# Exploring a minibinder against a YhcH/YjgK/YiaL family protein

The target is a YhcH/YjgK/YiaL family protein from Lactobacillaceae.

Target sequence: MFLTNKNDSTAKFLATIPAFKPVFDLLNRDDLDNFPLGRFDLTNQIFGVAQEFDSLPDDNGRWESHQKNIDIQFVVSGTELIKSTHLDQLIVAEDALKKNDALYYGDFKGNYSRIILRPGDFAIFLPEDAHKPCLQVADSVKVKKIVVKVPYSLVF

Starting binder sequence: SLIDEFSKLTFDQGMERFEAILAALDRSGKPIPPELERQLRTVEALMGPPFFEAFDPVKARNQ

Co-folded model of the target and the binder:
């Protein structure tokens, strides 16, 4: 799991990975506040979704992981809390791999990292990185987020 | 709330329920109320990409 800002050294290093080049070209645009909501393709193999939602209480969140794709979550506006832990700490409650490249997990009461994303911040979740996204930090706020899916096999 | 309902559904149950809501809105011929649209967009973010394909935000706003 990576947590950085688009202007920071970790992001500059990750941008040297060829599969991530189209992703960083997107994230470095200065017009993302006006980027259209919904699904878009970056390449034949890489797609994204631009989302706008109200951040949620923890009880409405869901623990998930993805097997095919690396999950890149970038905040355009607002503030989002994402919880993250290694998937081996969780028990699969629902297998949606064929329909959504997703495993959903039951409640977790162990240790986790709190990841707070502000405008320009992003996180990268690998298949082992289970995460509980869309959460409020304190109060519900409107969040604009871009999620990009990169096949794991393009990087590893 | 609609968010509370969907957070308790499986992925398949959620897709079925979401498509039923959209079909009912389409049959009504009425514009989507702004509060309902906000909740549906939040459901899309919670449930994942297939929900975005079922709900076209450009069509929902401009029809």
């Amino acid at each position: 799991m990576f947590l950085t800002n688009k202007n920071d050294s970790t992001a500059k290093f990750l941008a040297t990975i060829p599969a991530f080049k189209p992703v960083f070209d997107l994230l470095n645009r200065d017009d993302l506040d006006n980027f259209p909501l919904g699904r878009f393709d970056l390449t034949n193999q890489i797609f994204g979704v631009a989302q706008e939602f109200d951040s949620l209480p923890d009880d409405n969140g869901r623990w998930e992981s993805h097997q095919k794709n690396i999950d890149i979550q970038f905040v355009v506006s607002g503030t989002e809390l994402i919880k993250s832990t290694h998937l081996d700490q969780l028990i699969v409650a629902e297998d949606a791999l064929k329909k959504n490249d997703a495993l959903y997990y039951g409640d977790f009461k162990g240790n986790y990292s709190r990841i707070i994303l502000r405008p320009g911040d992003f996180a990268i979740f690998l298949p082992e990185d289970a995460h509980k996204p869309c959460l409020q930090v304190a109060d519900s706020v409107k969040v604009k987020k871009i999620v990009v899916k990169v096949p794991y096999s393009l990087v590893f | 709330s609609l968010i509370d309902e969907f957070s308790k559904l499986t992925f398949d149950q959620g897709m079925e329920r979401f498509e039923a809501i959209l079909a009912a809105l389409d049959r009504s011929g009425k514009p989507i109320p702004p509060e309902l649209e906000r909740q549906l967009r939040t459901v899309e973010a919670l449930m994942g990409p297939p929900f975005f394909e079922a709900f076209d935000p450009v069509k929902a706003r401009n029809q």

Every structure and binding outcome described here comes from computation, not from experiment.

## Glu53 to Ser

What happens when binder Glu53, in helix 4, becomes Ser?

Predicted affinity decreases sharply against the parent, meaning the best design so far, and the mutation is dropped. Glu53 forms a salt bridge with target Arg39, and the variant cannot be placed reliably on the target. Serine is short and neutral, so losing that charge pairing is the likely cause.

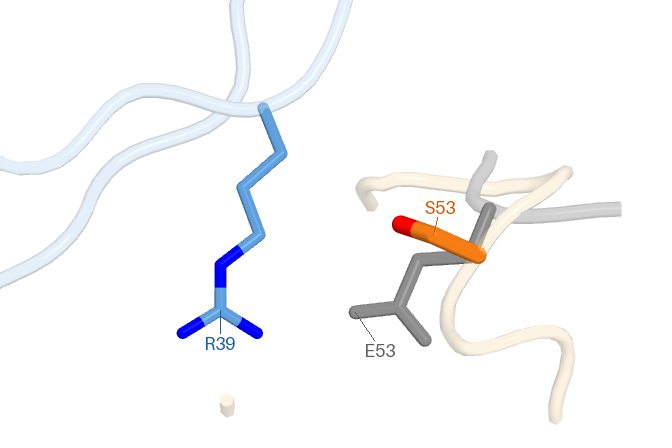
Binder Glu53 to Ser, overlaid on the parent's pose, with the old side chain gray, the new one orange and target Arg39 blue. Dashes in these pictures mark polar contacts in a single prediction; some don't hold up in repeat predictions, and the text doesn't count them.

## Gly48 to Val

How does Gly48 to Val, in a binder loop, fare?

It comes out far behind in the prediction, with no dependable bound arrangement, so glycine stays. Gly48 only grazes target Asn100. The turn between binder helices 3 and 4 probably needs glycine's small size or backbone freedom.

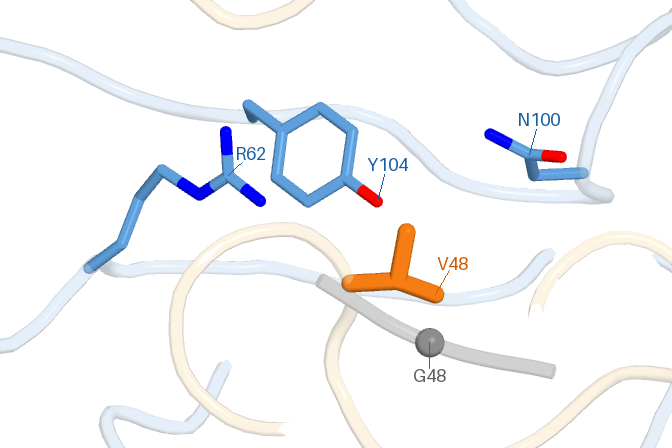
Binder Gly48 to Val, with target Arg62, Asn100 and Tyr104.

## Leu46 to Asp

What does Leu46 to Asp do in the binder's third helix?

Predicted affinity decreases greatly, and the parent stands. Leu46 rests against target Arg62, whereas the variant's placement is uncertain. Aspartate might seem a natural partner for arginine, but the result suggests that this spot needs a nonpolar surface more than an opposite charge.

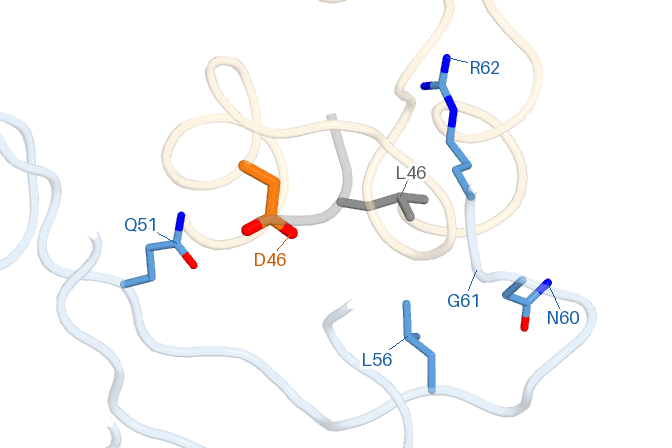
Binder Leu46 to Asp, overlaid on the parent's pose, with target Leu56, Asn60, Gly61 and Arg62.

## Leu46 to Met and Phe52 to Ile

What if the binder takes Leu46 to Met together with Phe52 to Ile?

The pair comes out far behind in the prediction and is discarded. In the parent, Leu46 meets target Arg62, and Phe52 lies against target Val49 and Gln51. The variant finds no convincing fit although both replacements are hydrophobic. Shape probably matters, but either mutation could be responsible.

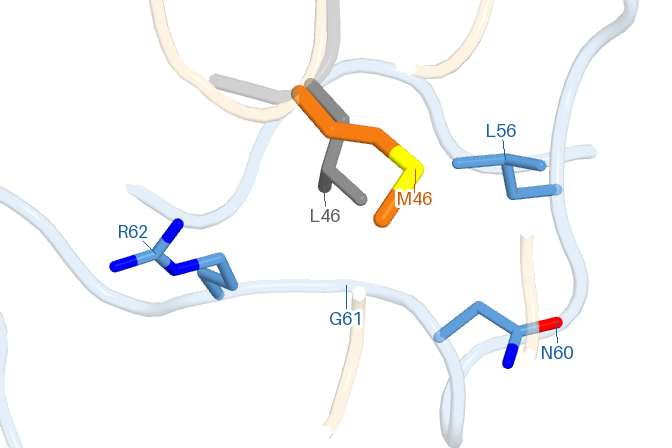
Binder Leu46 to Met, overlaid on the parent's pose, with target Leu56, Asn60, Gly61 and Arg62.

## Pro57 to Ala

How does the binder respond to Pro57 to Ala in helix 4?

Predicted affinity increases, and this variant becomes the parent. Neither residue touches the target consistently, but neighboring binder Asp56 gains a hydrogen bond to the backbone of target Arg39, while binder Phe11 eases off target Tyr104. Proline disrupts helical hydrogen bonding, so removing it may let the helix position Asp56 better.

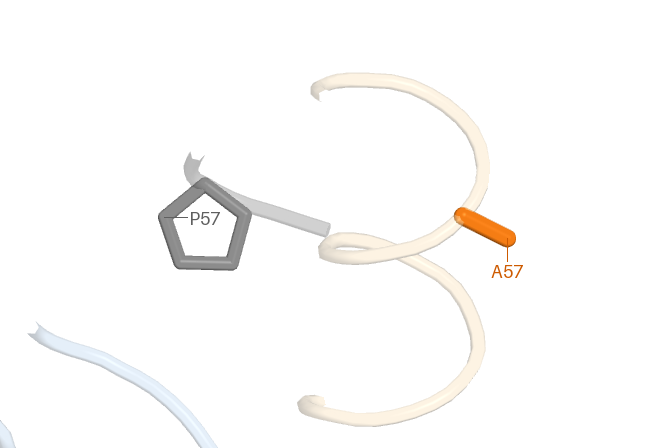
Binder Pro57 to Ala, with the old binder overlaid on the new pose and no target residue near enough to draw.

## Thr42 to Asn

What is the effect of Thr42 to Asn in binder helix 3?

The variant comes out ahead in the prediction, and Asn42 joins Ala57 in the parent. Threonine touches target Phe53 and Leu56 and hydrogen-bonds to the backbone of target Asp54. Asparagine gives up Leu56, keeps the rest, and adds packing and a side-chain hydrogen bond with Asp54. Its amide suits a carboxylate, which plausibly explains the gain. Elsewhere, binder Phe52 reaches target Gly38, and binder Met47 loses a backbone hydrogen bond to target Tyr104.

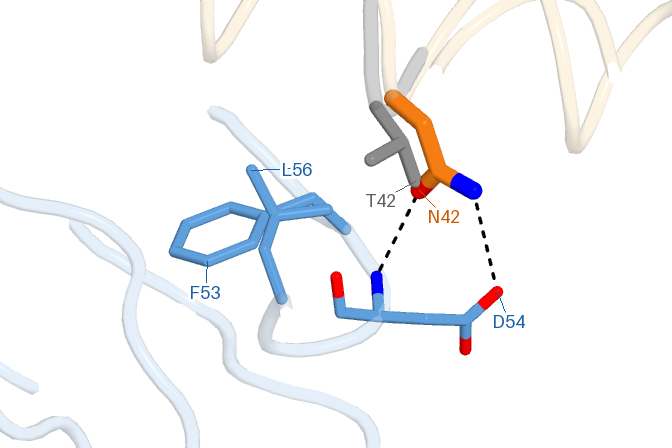
Binder Thr42 to Asn, with target Phe53, Asp54 and Leu56.

## Met47 to Phe

Where does Met47 to Phe, in helix 3, leave the binder?

Predicted affinity is about the same, so methionine remains. Both residues lean on target Arg62 and make a backbone hydrogen bond to target Asn100. An aromatic ring apparently serves as well here as a flexible nonpolar chain.

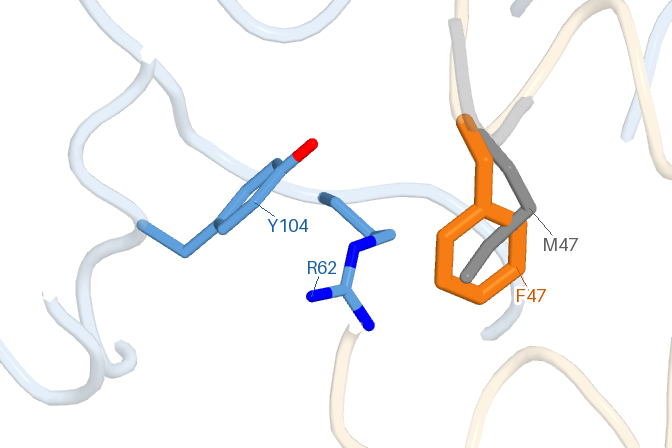
Binder Met47 to Phe, with target Arg62 and Tyr104.

## Phe11 to Tyr and Pro50 to Gly

How do the binder mutations Phe11 to Tyr and Pro50 to Gly fare together?

They come out behind in the prediction, and neither is kept. In helix 2, Tyr11 retains most of phenylalanine's contacts but loses target Ala96. In helix 4, Gly50 only brushes target Asn100, where proline fits closely. Binder Asp56 also loses its hydrogen bond to target Arg39. Thinner packing or a looser helix could be the cause, though the mutations cannot be separated.

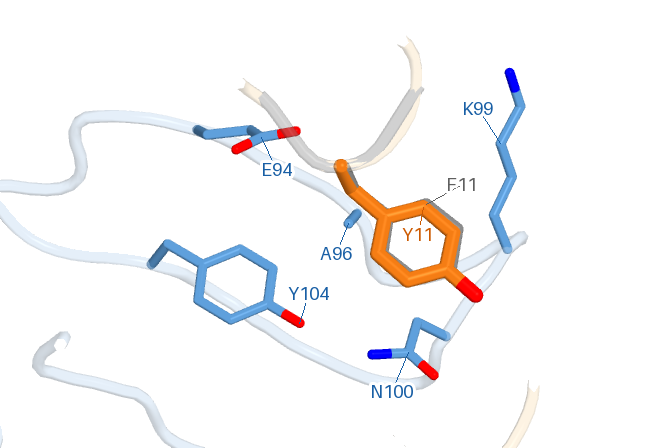
Binder Phe11 to Tyr, with target Glu94, Ala96, Lys99, Asn100 and Tyr104.

## Met47 to Val

What happens when binder Met47 becomes Val?

Predicted affinity decreases, and the parent is unchanged. Valine keeps the backbone hydrogen bond to target Asn100 but loses the packing against target Arg62. Other contacts rearrange, including new backbone hydrogen bonds from binder Phe6 and Leu9 to that arginine. Since Met and Phe both serve here, short, branched valine probably lacks the reach.

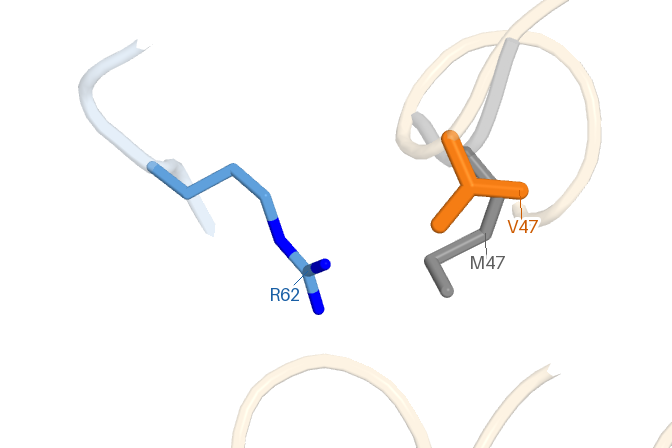
Binder Met47 to Val, with target Arg62.

## Asp56 to Gln

What does Asp56 to Gln do in binder helix 4?

The variant comes out about level in the prediction and is not adopted. Glutamine preserves the hydrogen bond to the backbone of target Arg39 and adds contact with target Gly38. A negative charge therefore seems unnecessary here.

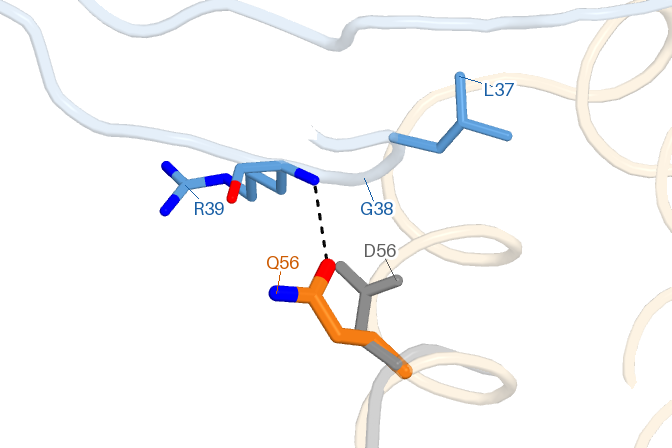
Binder Asp56 to Gln, with target Leu37, Gly38 and Arg39.

## Ile3 to Tyr and Phe52 to Glu

What follows from combining Ile3 to Tyr and Phe52 to Glu in the binder?

Predicted affinity decreases, so both are set aside. In helix 1, Tyr3 keeps target Leu56 but trades contact with target Asn60 for a hydrogen bond to the backbone of target Asp54, against which binder Asn42 stops packing. Glu52 still touches target Val49, loses target Gly38, and hydrogen-bonds to target Gln51 instead of lying against it. The new polar bonds may not repay the lost packing, but neither mutation can be blamed alone.

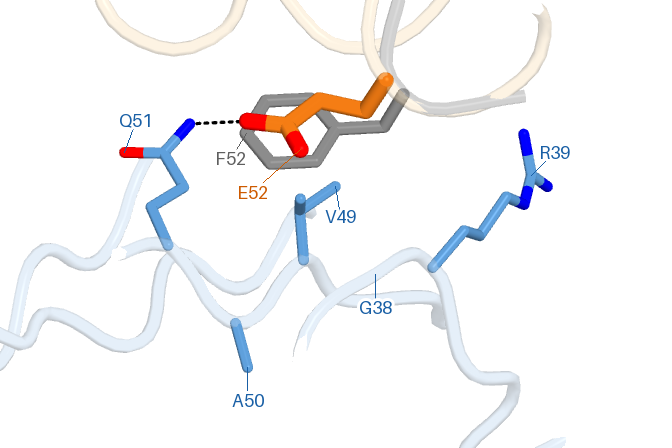
Binder Phe52 to Glu, with target Gly38, Arg39, Val49 and Gln51.

## Ala45 to Gly

How does Ala45 to Gly in binder helix 3 turn out?

It comes out far behind in the prediction, and alanine is retained. The alanine methyl group sits against target Phe53, while glycine merely skims target Gln51 and Cys134. Binder Phe6 and Leu9 gain backbone hydrogen bonds to target Arg62 without rescuing the variant. Glycine probably leaves a gap and may also weaken the helix.

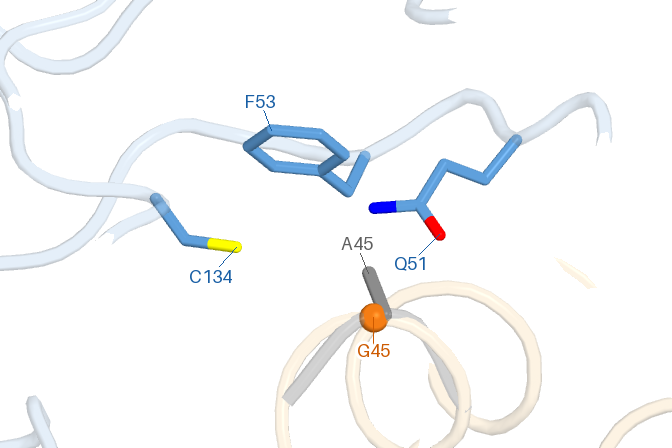
Binder Ala45 to Gly, with target Gln51, Phe53 and Cys134.

## Asn42 to Tyr

What if binder Asn42 becomes Tyr?

Predicted affinity decreases steeply, so asparagine stays. Asn42 hydrogen-bonds to the backbone and side chain of target Asp54 and touches target Phe53. With tyrosine, no trustworthy complex emerges. The large ring likely cannot reproduce the compact amide's bonding geometry.

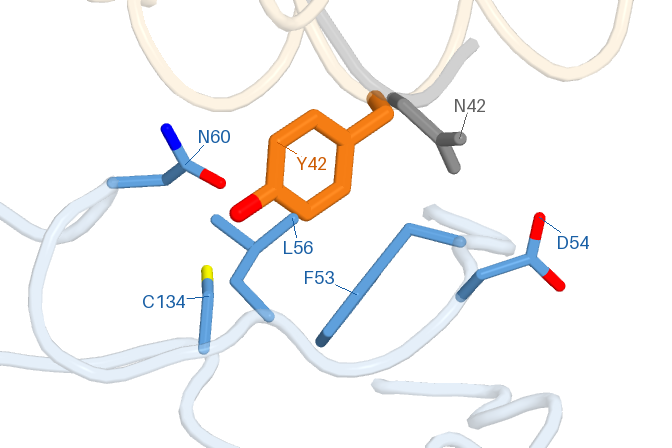
Binder Asn42 to Tyr, overlaid on the parent's pose, with target Phe53, Asp54 and Leu56.

## Glu44 to Met and Phe52 to His

How does the binder fare with both Glu44 to Met and Phe52 to His?

This variant comes out ahead in the prediction, and both mutations pass into the parent. Position 44, in helix 3, has no lasting target contact before or after. His52 keeps a flat ring against target Val49 and Gln51 but loses target Gly38. Binder Leu46 gains target Gly61, while binder Asp12 and Asn42 stop packing against target Lys99 and Phe53, respectively. These contacts do not explain the gain, and neither mutation can claim it alone.

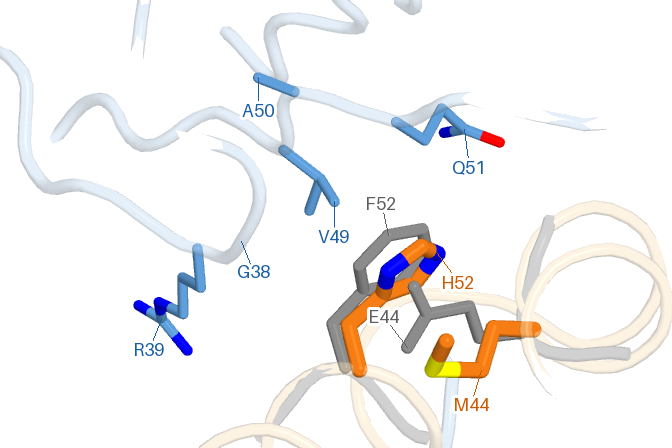
Binder Phe52 to His and Glu44 to Met, with target Gly38, Arg39, Val49 and Gln51.

## Pro50 to Met

What is the result of Pro50 to Met in the binder?

Predicted affinity hardly moves, and proline remains. Methionine rests on target Asn100 as proline does, so the proline ring seems dispensable. Changes elsewhere may cancel out: binder Phe11 gains contact with target Tyr104, for example, while binder Asp56 loses its hydrogen bond to target Arg39.

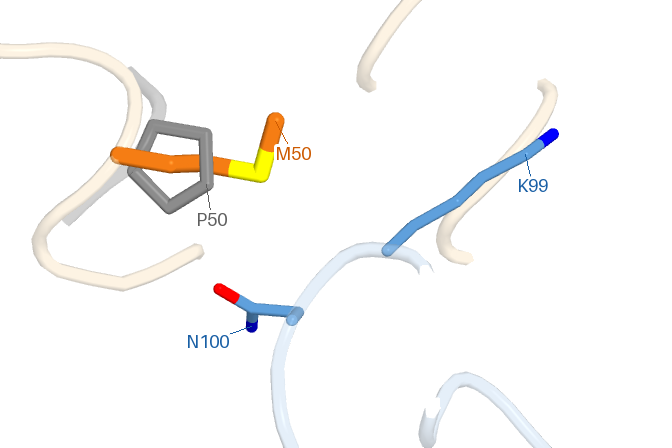
Binder Pro50 to Met, with target Lys99 and Asn100.

## Asn42 to Lys and Asp56 to Trp

What do Asn42 to Lys and Asp56 to Trp do to the binder together?

They come out far behind in the prediction and are dropped. Lys42 loses the hold on target Asp54 and finds no stable partner. Trp56 exchanges the hydrogen bond to target Arg39 for packing across target Leu37, Gly38, Gln51 and Glu52. The binder shifts, and its Asp4 and Ser7 let go of target Asn60. Either larger side chain could drive this movement.

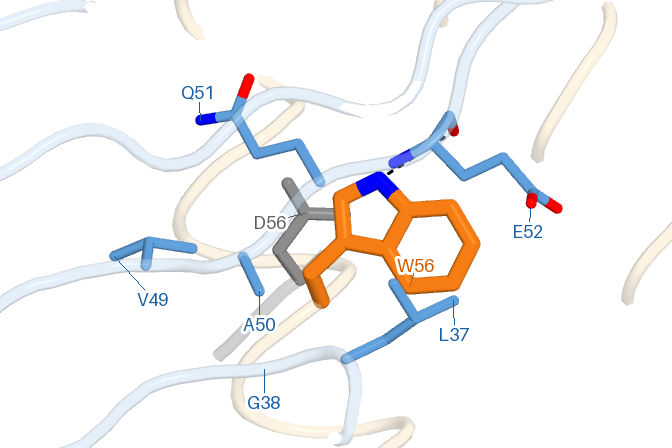
Binder Asp56 to Trp, with the old binder overlaid on the new pose, near target Leu37, Gly38, Gln51 and Glu52.

## Arg38 to Glu

How does the binder respond to Arg38 to Glu in helix 3?

There is a large decrease in predicted affinity, and arginine is kept. Arg38 lies against target Asp54 and forms a salt bridge with it, whereas the variant has no reliable placement. Reversing the charge probably turns that attraction into repulsion.

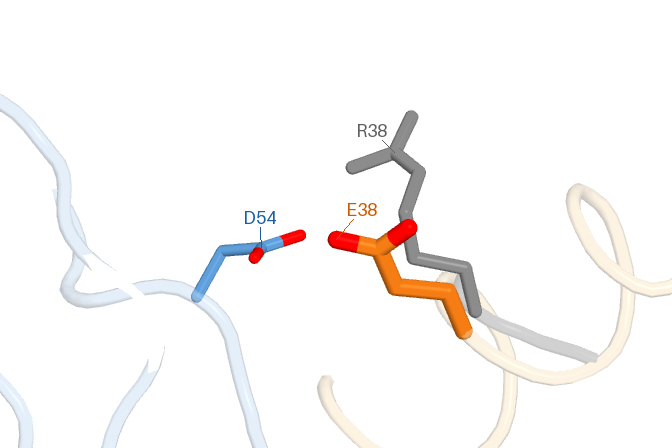
Binder Arg38 to Glu, overlaid on the parent's pose, with target Asp54.

## Thr10 to His

What happens with Thr10 to His, in the loop after binder helix 1?

Variant and parent come out roughly even in the prediction, so threonine stays. Both residues touch target Glu94, and binder Asp12 regains packing against target Lys99. The loop seems to have room for a ring without benefiting from one.

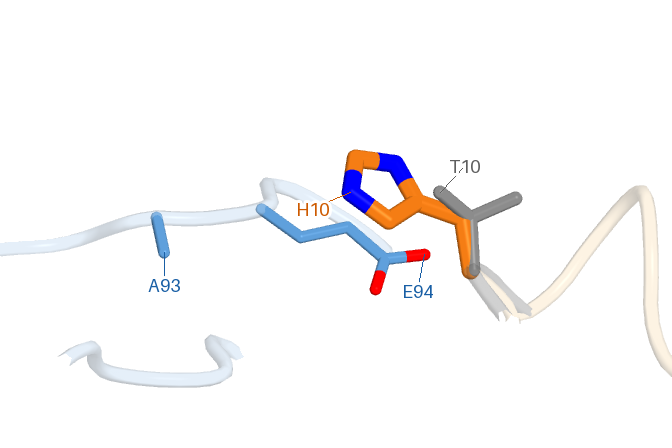
Binder Thr10 to His, with target Ala93 and Glu94.

## Asn42 to Phe

How does Asn42 to Phe in the binder compare with the parent?

It comes out far behind in the prediction and is not kept. Phenylalanine lies against target Phe53 and Asp54, but its ring cannot make asparagine's hydrogen bonds to Asp54. Together with the Thr, Tyr and Lys variants, this suggests that the position needs a compact hydrogen-bond donor.

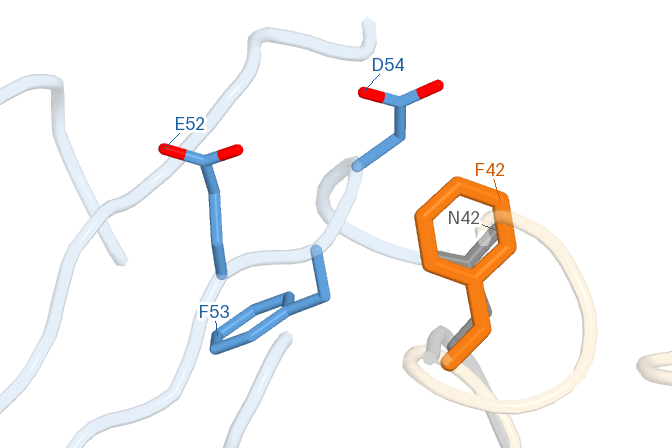
Binder Asn42 to Phe, with target Glu52, Phe53 and Asp54.

## The resulting design and what the target wants

The best design overall carries Thr42 to Asn, Glu44 to Met, Phe52 to His and Pro57 to Ala. It comes out far ahead of the starting binder in the prediction, and its interface is modelled with confidence.

Final binder sequence: SLIDEFSKLTFDQGMERFEAILAALDRSGKPIPPELERQLRNVMALMGPPFHEAFDAVKARNQ

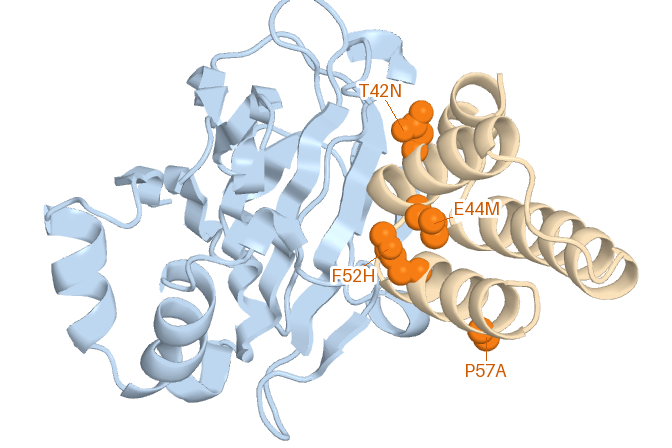
The whole final complex, with the target pale blue, the binder pale orange and the side chains that differ from the start as orange spheres.

The predictions favor an interface carried by binder helices 3 and 4. Target Asp54 is best met by a positive Arg38 and a compact donor at position 42, with Asn preferred over Thr. Target Arg39 calls for an acidic partner at binder position 53. Between these polar anchors, the favored packing puts binder Ala45 on target Phe53, with Leu46 and a large nonpolar residue at 47, Met or Phe, against target Arg62. A flat ring at binder position 52 appears to suit target Val49 and Gln51, although every change there comes with a second mutation.

The predictions also favor glycine at binder position 48 and alanine over proline at 57. There is latitude for His at 10, Met at 50 and Gln at 56. Binder Ile3, Asp4, Ser7, Phe11, Asp12, Arg41 and Pro49 extend the modelled interface, but none is tested alone.

The changes to avoid, as predicted, are a negative charge at binder position 38 or 46, loss of the acid at 53, bulky rings at 42, glycine at 45, and valine at 47 or 48. Extra contacts elsewhere are not expected to make up for a lost anchor.